Designing a minibinder against a LuxR family regulator from Stappia indica

The target is a quorum sensing-dependent transcriptional regulator, or possibly one domain of it, with the sequence: MTTTLEAVPFEAIAETRSDPLARELYRAWRSRVALTNRERDCVAWAAEGKTEWESAAILGIAPRTVESHLIAARRKLNAANKVHLVAIAFRLGLIG

The starting binder has 83 residues: SREEFERLAKKVEEKKNKAVKMFNKNDKRKFVKRFKEFLKAINELEDLDIDDEEIMEIKENIVMSMEAKAKYYYIEMLKRILQ

Backbone model:
């Protein structure tokens, strides 16, 4: 049976919970790979049927910035396209 | 603005260097403290609203590069702590 200490990421998560410093490190990393508030805002407006231009106007930012946020959100949620991104975000309760 | 971008990009580099220093010294607790600061700086840079296309592309590249570095050090430090 292969030890879980050599396998990152999932098996290390269980041992992470039992070590306080490892748990602190894991929480820090998790905050980085989650959607930021701006990313979640952009996904939410896309789910409302807004174009990136419309979302930009609503949020008071450049349309290119909305595009950047949606690209980052797709990367973080491993979404193939914008439709898939919205579906995943809805399933995970990030919007809705 | 360009000034805010330059400030935040410099901050990310500085926080990365401080975390890497603690990693190299194998100071696990200080590494975790500096790593949190490094990640926070990446988040601040990523969320910066930039209206200049060239600067936005540079920002995206920096964020991707720094996230890859952060992932590497996260995994390696986790291994050390759990050994």
């Amino acid at each position: 049976m292969t030890t879980t200490l050599e396998a990152v990421p999932f098996e290390a998560i269980a041992e992470t919970r039992s070590d306080p410093l490892a748990r602190e490190l894991y929480r820090a990393w998790r905050s980085r790979v989650a959607l930021t508030n701006r990313e979640r805002d952009c996904v939410a407006w896309a789910a409302e049927g807004k174009t990136e231009w419309e979302s930009a106007a609503i949020l008071g930012i450049a349309p290119r910035t909305v595009e950047s946020h949606l690209i980052a959100a797709r990367r973080k949620l491993n979404a193939a396209n914008k439709v898939h991104l919205v579906a995943i975000a809805f399933r995970l309760g990030l919007i809705g | 603005s360009r000034e805010e971008f330059e400030r935040l990009a410099k901050k990310v580099e500085e926080k990365k260097n401080k975390a890497v220093k603690m990693f190299n010294k194998n100071d696990k607790r200080k590494f975790v403290k500096r790593f949190k600061e490094f990640l926070k700086a990446i988040n601040e840079l990523e969320d910066l609203d930039i209206d200049d296309e060239e600067i936005m592309e540079i920002k995206e590249n920096i964020v991707m590069s720094m996230e890859a570095k952060a992932k590497y050090y996260y995994i390696e430090m986790l291994k050390r702590i759990l050994q």

The site is mostly helical. At one end, the target's Leu21, Ala22, Leu25, Tyr26 and Trp29 form a hydrophobic patch, covered by the binder's second and third helices. In the middle, the target's Arg32, Arg75 and Lys76 form a basic cluster facing binder Glu46 and Glu67. At the other end, the loop between those binder helices meets target Ala62 and Thr65, with Arg64 and Ser68 nearby.

All structures and binding effects here are computed predictions, not measurements. Each step makes one or two swaps in the parent, the best design so far, and the variant replaces the parent only if it is predicted to be better.

If L82F is made, near the binder's C-terminus, binding is likely to be comparable. Leu82 rests against the target's Glu15 and Ala22, whereas the phenyl ring lies against Asp19 and Ala22 and binder Leu78 loses touch with Ala22. The larger side chain seems only to redistribute contacts, and the parent stays.

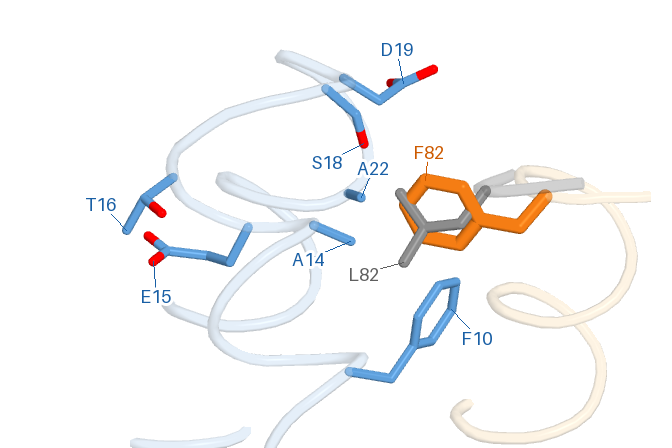
The L82F swap near target Glu15, Asp19 and Ala22, with the old side chain in gray, the new one in orange and target residues in blue. Here and below, any dashes link polar atoms that lie close in one sampled model; the text follows the consensus of the predictions, so the two can differ.

Per the model, E67G in the third helix probably does not alter affinity. Glu67 forms salt bridges with the target's Arg32 and Arg75, and glycine, having no side chain, forms neither. These bridges may be worth little overall, since a long, flexible glutamate must give up both water and mobility to make them. The swap is not kept.

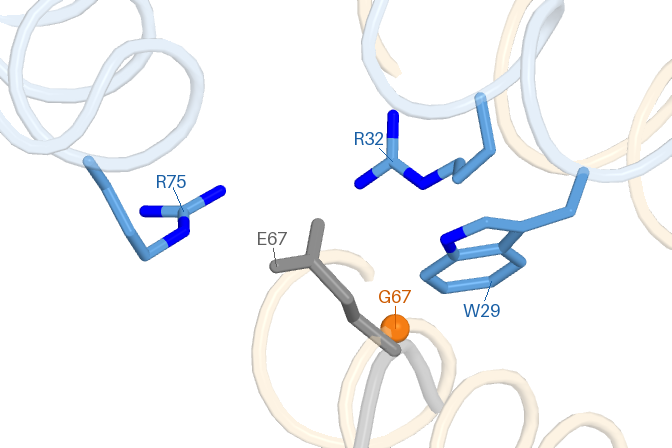
The E67G swap with target Trp29, Arg32 and Arg75.

The model says that E46Q and L82I together leave the interface about as strong as before. In the second helix, Glu46 pairs with the target's Arg32, Arg75 and Lys76 but also lies near its acidic Glu39. Neutral glutamine gives up both attraction and repulsion, hydrogen bonding to target Ser68 and touching Ala72 instead. Ile82 keeps target Glu15 and trades Ala22 for Ala12. Gains and losses may cancel, and neither swap is retained.

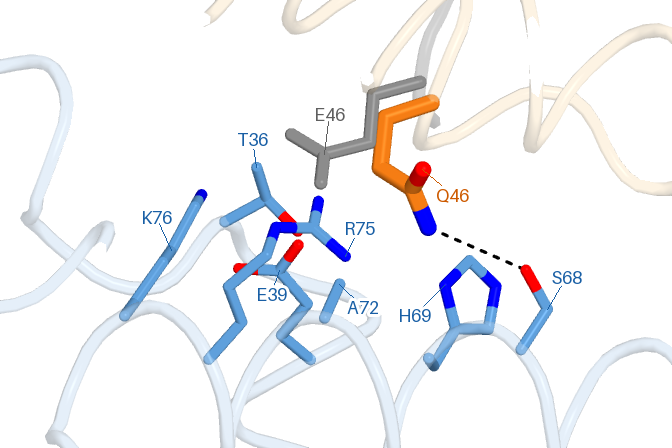
The E46Q swap with target Glu39, Ser68, Ala72, Arg75 and Lys76.

For the L39A variant, predicted affinity stays level with the parent's. Leu39, in the second helix, lies against the target's Ala28, Trp29 and Arg32, while alanine hardly reaches the surface. Binder Phe35 picks up the Ala28 contact, which may help compensate. The leucine remains.

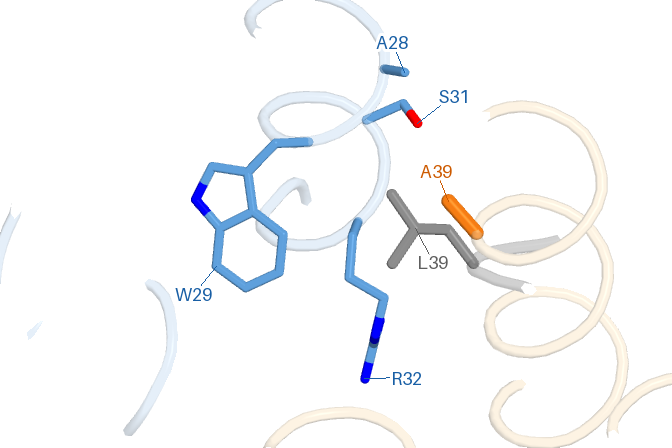
The L39A swap with target Ala28, Trp29, Ser31 and Arg32.

With I81V, near the end of the third helix, binding is likely to be much the same. Valine is one carbon smaller than isoleucine but still sits against the target's Leu21 and Ala22. That carbon appears dispensable, and the parent is unchanged.

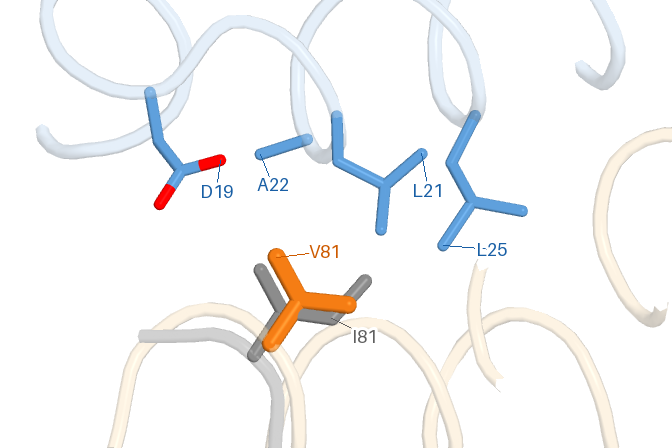
The I81V swap with target Leu21, Ala22 and Leu25.

According to the model, pairing V32S with K71R probably leaves affinity where it is. Val32, in the second helix, covers the target's Leu21, Glu24 and Leu25, which serine only grazes. In the third helix, Arg71 lies on target Trp29 just as lysine does. Binder Lys36 loses its salt bridge to Glu24, but binder Lys28 and Phe31 now meet Leu21 and Leu25, perhaps making up for the valine. The pair is set aside.

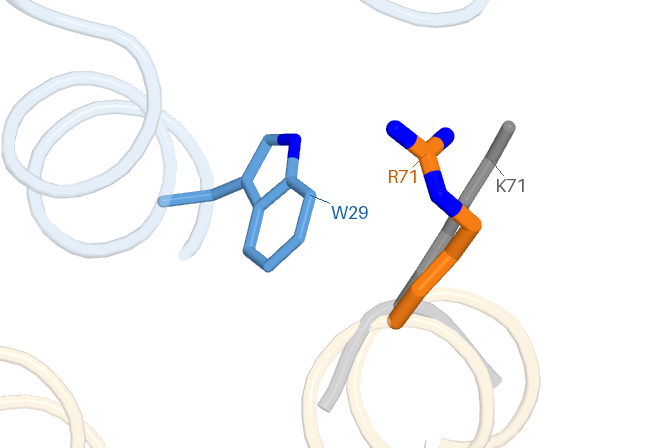
The K71R swap with target Trp29.

Modeling indicates that I81L preserves the strength of the interface. Leucine branches at a different carbon, yet it touches the same target residues, Leu21 and Ala22. Together with the valine result, this suggests that the position is not particular about aliphatic shape. Ile81 stays.

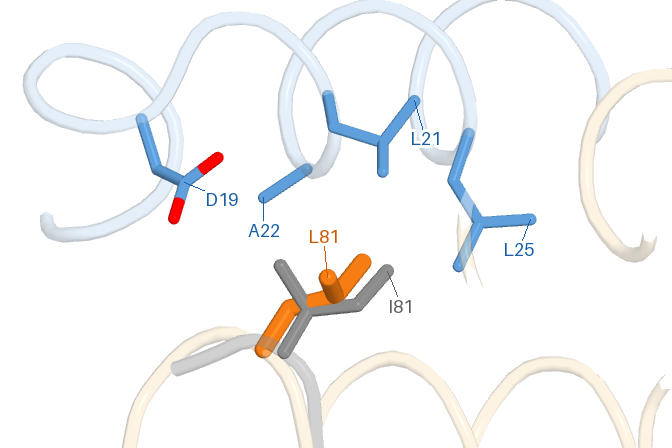
The I81L swap with target Leu21, Ala22 and Leu25.

For F35M, in the second helix, computed affinity holds steady. Phe35 spans the target's Leu25 and Trp29, while methionine keeps only Leu25, which also gains a contact from binder Phe31 and loses one from Leu78. A flexible hydrophobic chain seems an adequate substitute for the ring, but it is not adopted.

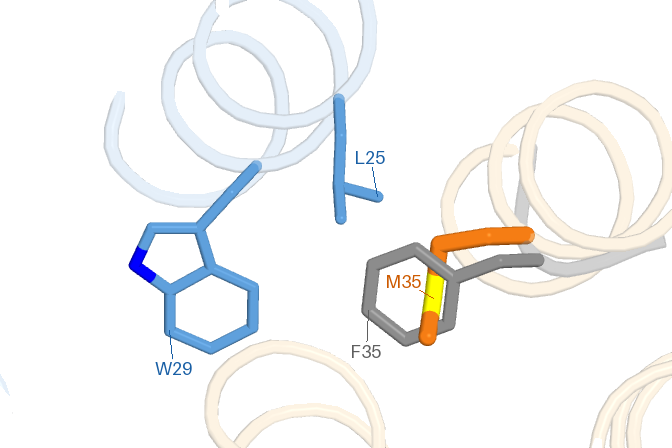
The F35M swap with target Leu25 and Trp29.

If F31V is made, a turn earlier in that helix, binding is expected to be comparable. Phe31 only brushes the target's Leu25, and valine makes no consistent contact. There appears to be little to lose at this fringe position, and the parent stands.

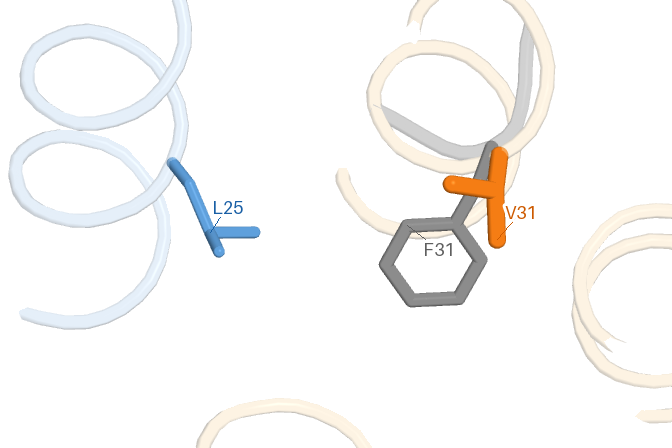
The F31V swap near target Leu25.

Per the model, D51L with E60M probably makes no real difference to affinity. Loop position 51 scarcely touches the target's Ala62 as either residue. In the third helix, Glu60 has a salt bridge to target Arg64 and a hydrogen bond to Ser68, which methionine exchanges for hydrophobic contact with target Ile71. The trade may be roughly even, and neither swap goes forward.

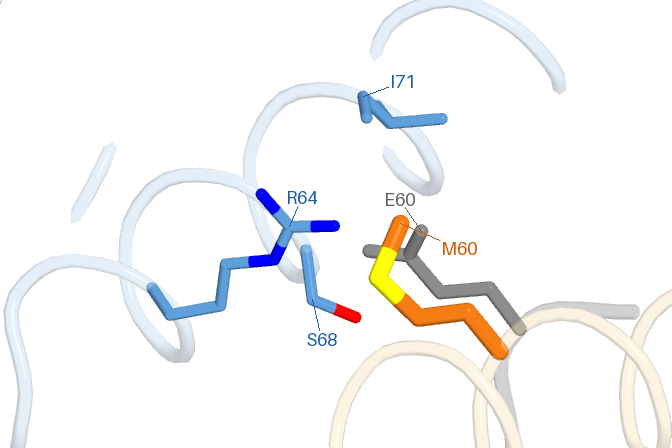
The E60M swap with target Arg64, Ser68 and Ile71.

The model says that E67D strengthens the interface. Aspartate holds the charge on a chain one carbon shorter, keeping the salt bridge to the target's Arg32 but, in this structure, not the one to Arg75. Binder Met56 also gains contact with target Ser68. The contacts alone do not explain the improvement. Since removing the glutamate side chain had no clear effect, one possibility is that the shorter acid pairs with arginine at a smaller cost in mobility. This variant becomes the parent.

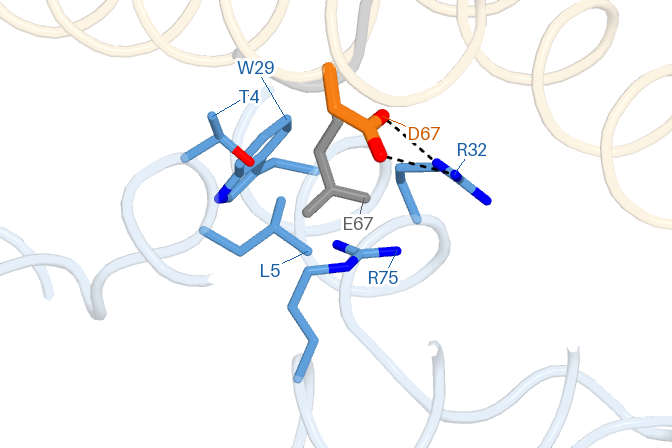
The E67D swap with target Trp29, Arg32 and Arg75.

For the E46R variant, predicted affinity falls sharply. In the new parent, Glu46 bridges to the target's Arg32 and Lys76. Arginine loses both bridges and brings a positive charge close to Lys76. Binder Ile42 and Asn43 also let go of Arg32, and Asp49 loses its hydrogen bond to the target's Ala62 backbone. Because glutamine was tolerated earlier, repulsion or bulk is a likelier cause than loss of the acid alone. Glu46 is retained.

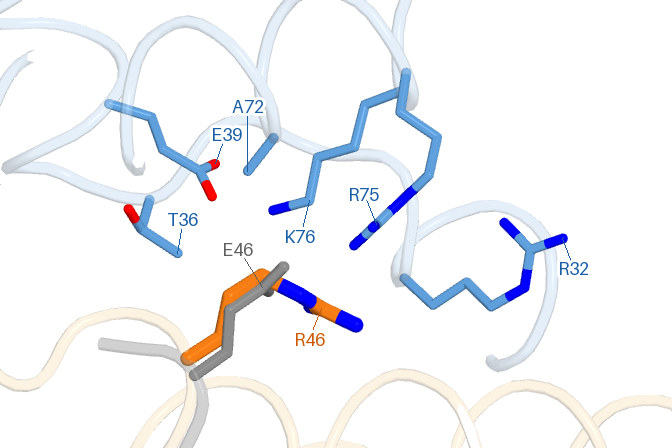
The E46R swap with target Arg32, Glu39, Arg75 and Lys76.

If V32R is made, binding is likely to be poorer. The arginine keeps valine's contacts with the target's Leu21, Glu24 and Leu25 and adds a salt bridge to Glu24. Binder Lys36, however, loses its own bridge to that glutamate, so one ion pair merely replaces another. Small serine was tolerated here, which suggests that the cost lies in placing a long, charged chain against the leucines. The swap is dropped.

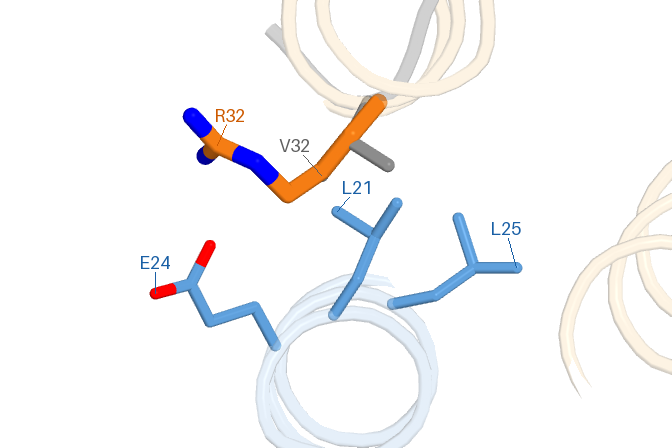
The V32R swap with target Leu21, Glu24 and Leu25.

In the model, E46L combined with D67N probably lowers affinity a great deal. Both acids facing the basic cluster become neutral and lose their salt bridges. Leu46 only skims the target's Arg75 and Lys76, Asn67 only skims Trp29, and binder Ile42 and Asn43 again release Arg32. Each position has previously lost its charge without evident harm, so the cluster may need at least one acidic partner, although leucine or asparagine could also be a poor fit in itself. The parent keeps both acids.

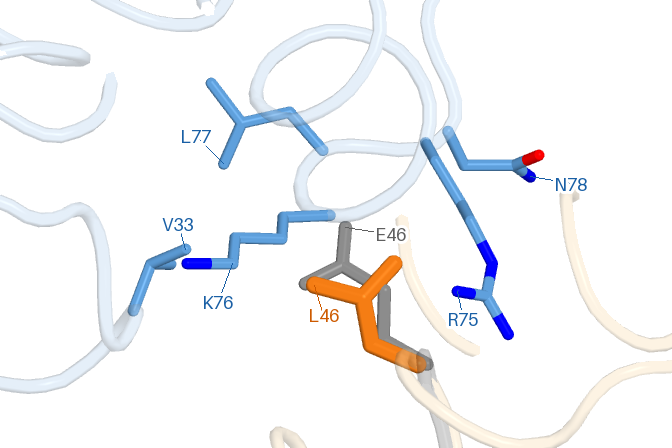
The E46L swap near target Arg75 and Lys76, with the old binder laid onto the new pose.

Modeling indicates that Y74D and I81H, both in the third helix, together weaken the interface. Tyr74 lies across the target's Leu25, Tyr26 and Trp29, whereas aspartate reaches only Trp29, to which it hydrogen bonds. His81 keeps target Leu21, loses Ala22 and hydrogen bonds to Asp19. The new bonds seem not to repay the lost hydrophobic cover, though the two effects cannot be separated. Neither swap is kept.

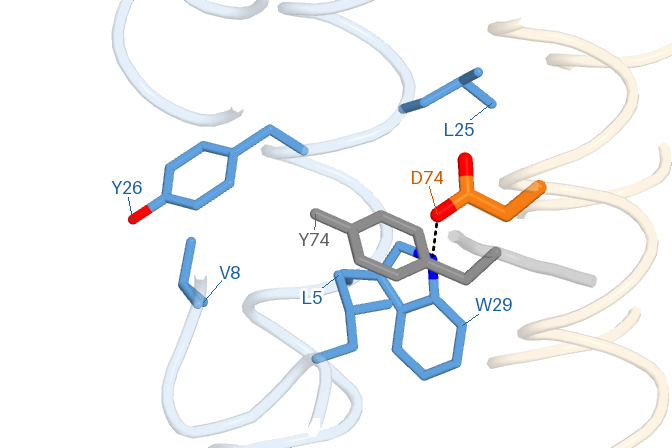
The Y74D swap with target Leu25, Tyr26 and Trp29.

For the variant carrying I50S and A70L, predicted affinity rises. Loop residue 50 hydrogen bonds to the target's Thr65 through its backbone, so serine preserves the bond. In the third helix, Ala70 makes only glancing contact with target Trp29, while the longer leucine settles against Arg32. Binder Lys59 gains a hydrogen bond to target Ser68, although Leu39 loses Trp29 and Ile42 loses Arg32. Nonpolar contact with the arginine is a plausible source of the gain, but neither swap is tested alone. Both pass into the new parent.

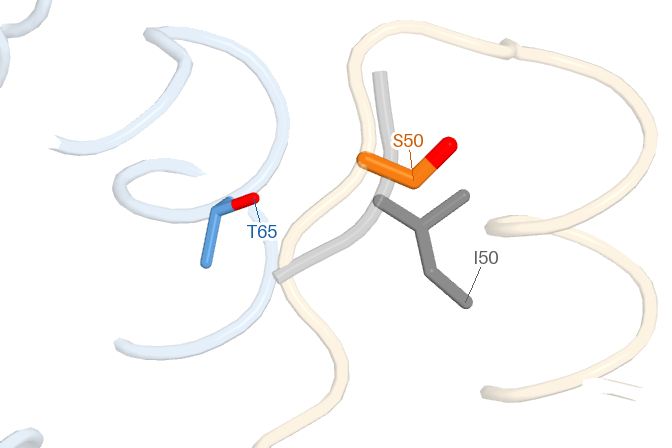
The I50S swap with target Thr65.

If L39D and D47G are made together, binding is likely to be far poorer. Asp39 forms a salt bridge with the target's Arg32 but loses leucine's contact with Ala28. Asp47, at the end of the second helix, lightly touches target Arg38 and His69, and glycine makes no lasting contact. The adjoining loop loses its hold, with Asp49 leaving target Ile61 and Ala62 and Ser50 losing its bond to Thr65. As alanine was tolerated at 39, the harm may come from partly burying a charge there, from glycine loosening the helix end, or from both. The pair is discarded.

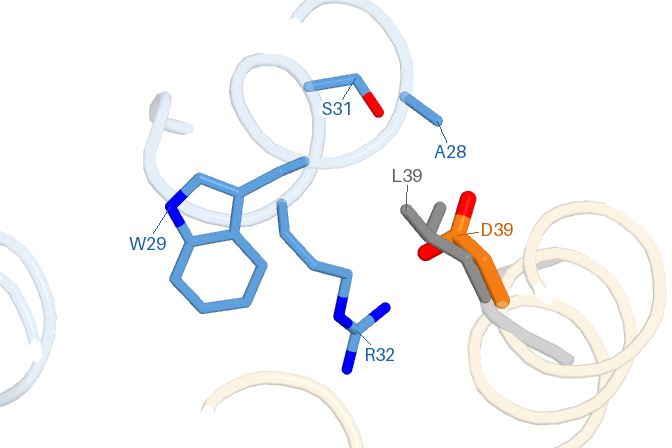
The L39D swap with target Ala28, Trp29, Ser31 and Arg32.

The best design overall carries E67D, I50S and A70L. It is predicted to bind far better than the starting binder, and its interface is modeled with confidence. Its sequence is: SREEFERLAKKVEEKKNKAVKMFNKNDKRKFVKRFKEFLKAINELEDLDSDDEEIMEIKENIVMSMDAKLKYYYIEMLKRILQ

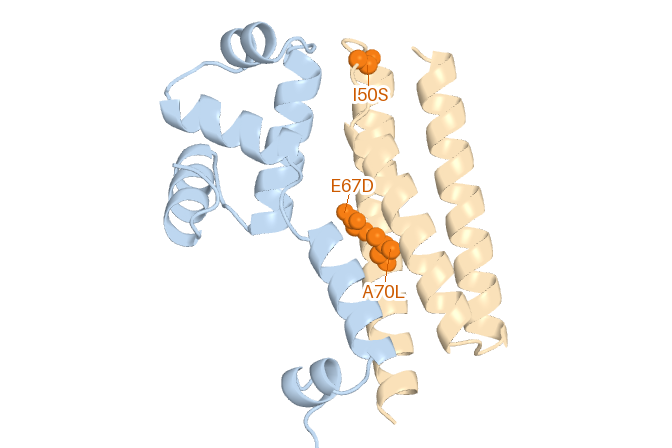
The final complex, with the target in pale blue, the binder in pale orange and the side chains that differ from the start as orange spheres.

Against this target, the predictions favor nonpolar cover over the patch from Leu21 to Trp29, supplied by binder Val32, Phe35, Leu39, Tyr74, Met77, Leu78, Ile81 and Leu82. Positions 35, 39, 81 and 82 accept other hydrophobic side chains without clear gain or loss. At the basic cluster, the predictions favor acids at binder positions 46 and 67, with aspartate preferred at 67, and in the final model both reach target Arg32 and Arg75. Leucine at 70, against Arg32, is favored in combination with serine at 50. At the far end, the best design keeps the hydrogen bonds from Asp49 and the Ser50 backbone to target Ala62 and Thr65, while binder Glu53 and Glu60 pair with Arg64.

The predictions argue against arginine at binder position 32 or 46, against neutralizing both central acids, against polar replacements at 74 and 81 together, and against aspartate at 39 combined with glycine at 47. A new salt bridge or hydrogen bond does not by itself improve predicted binding, particularly when it displaces an existing one or takes the place of hydrophobic contact.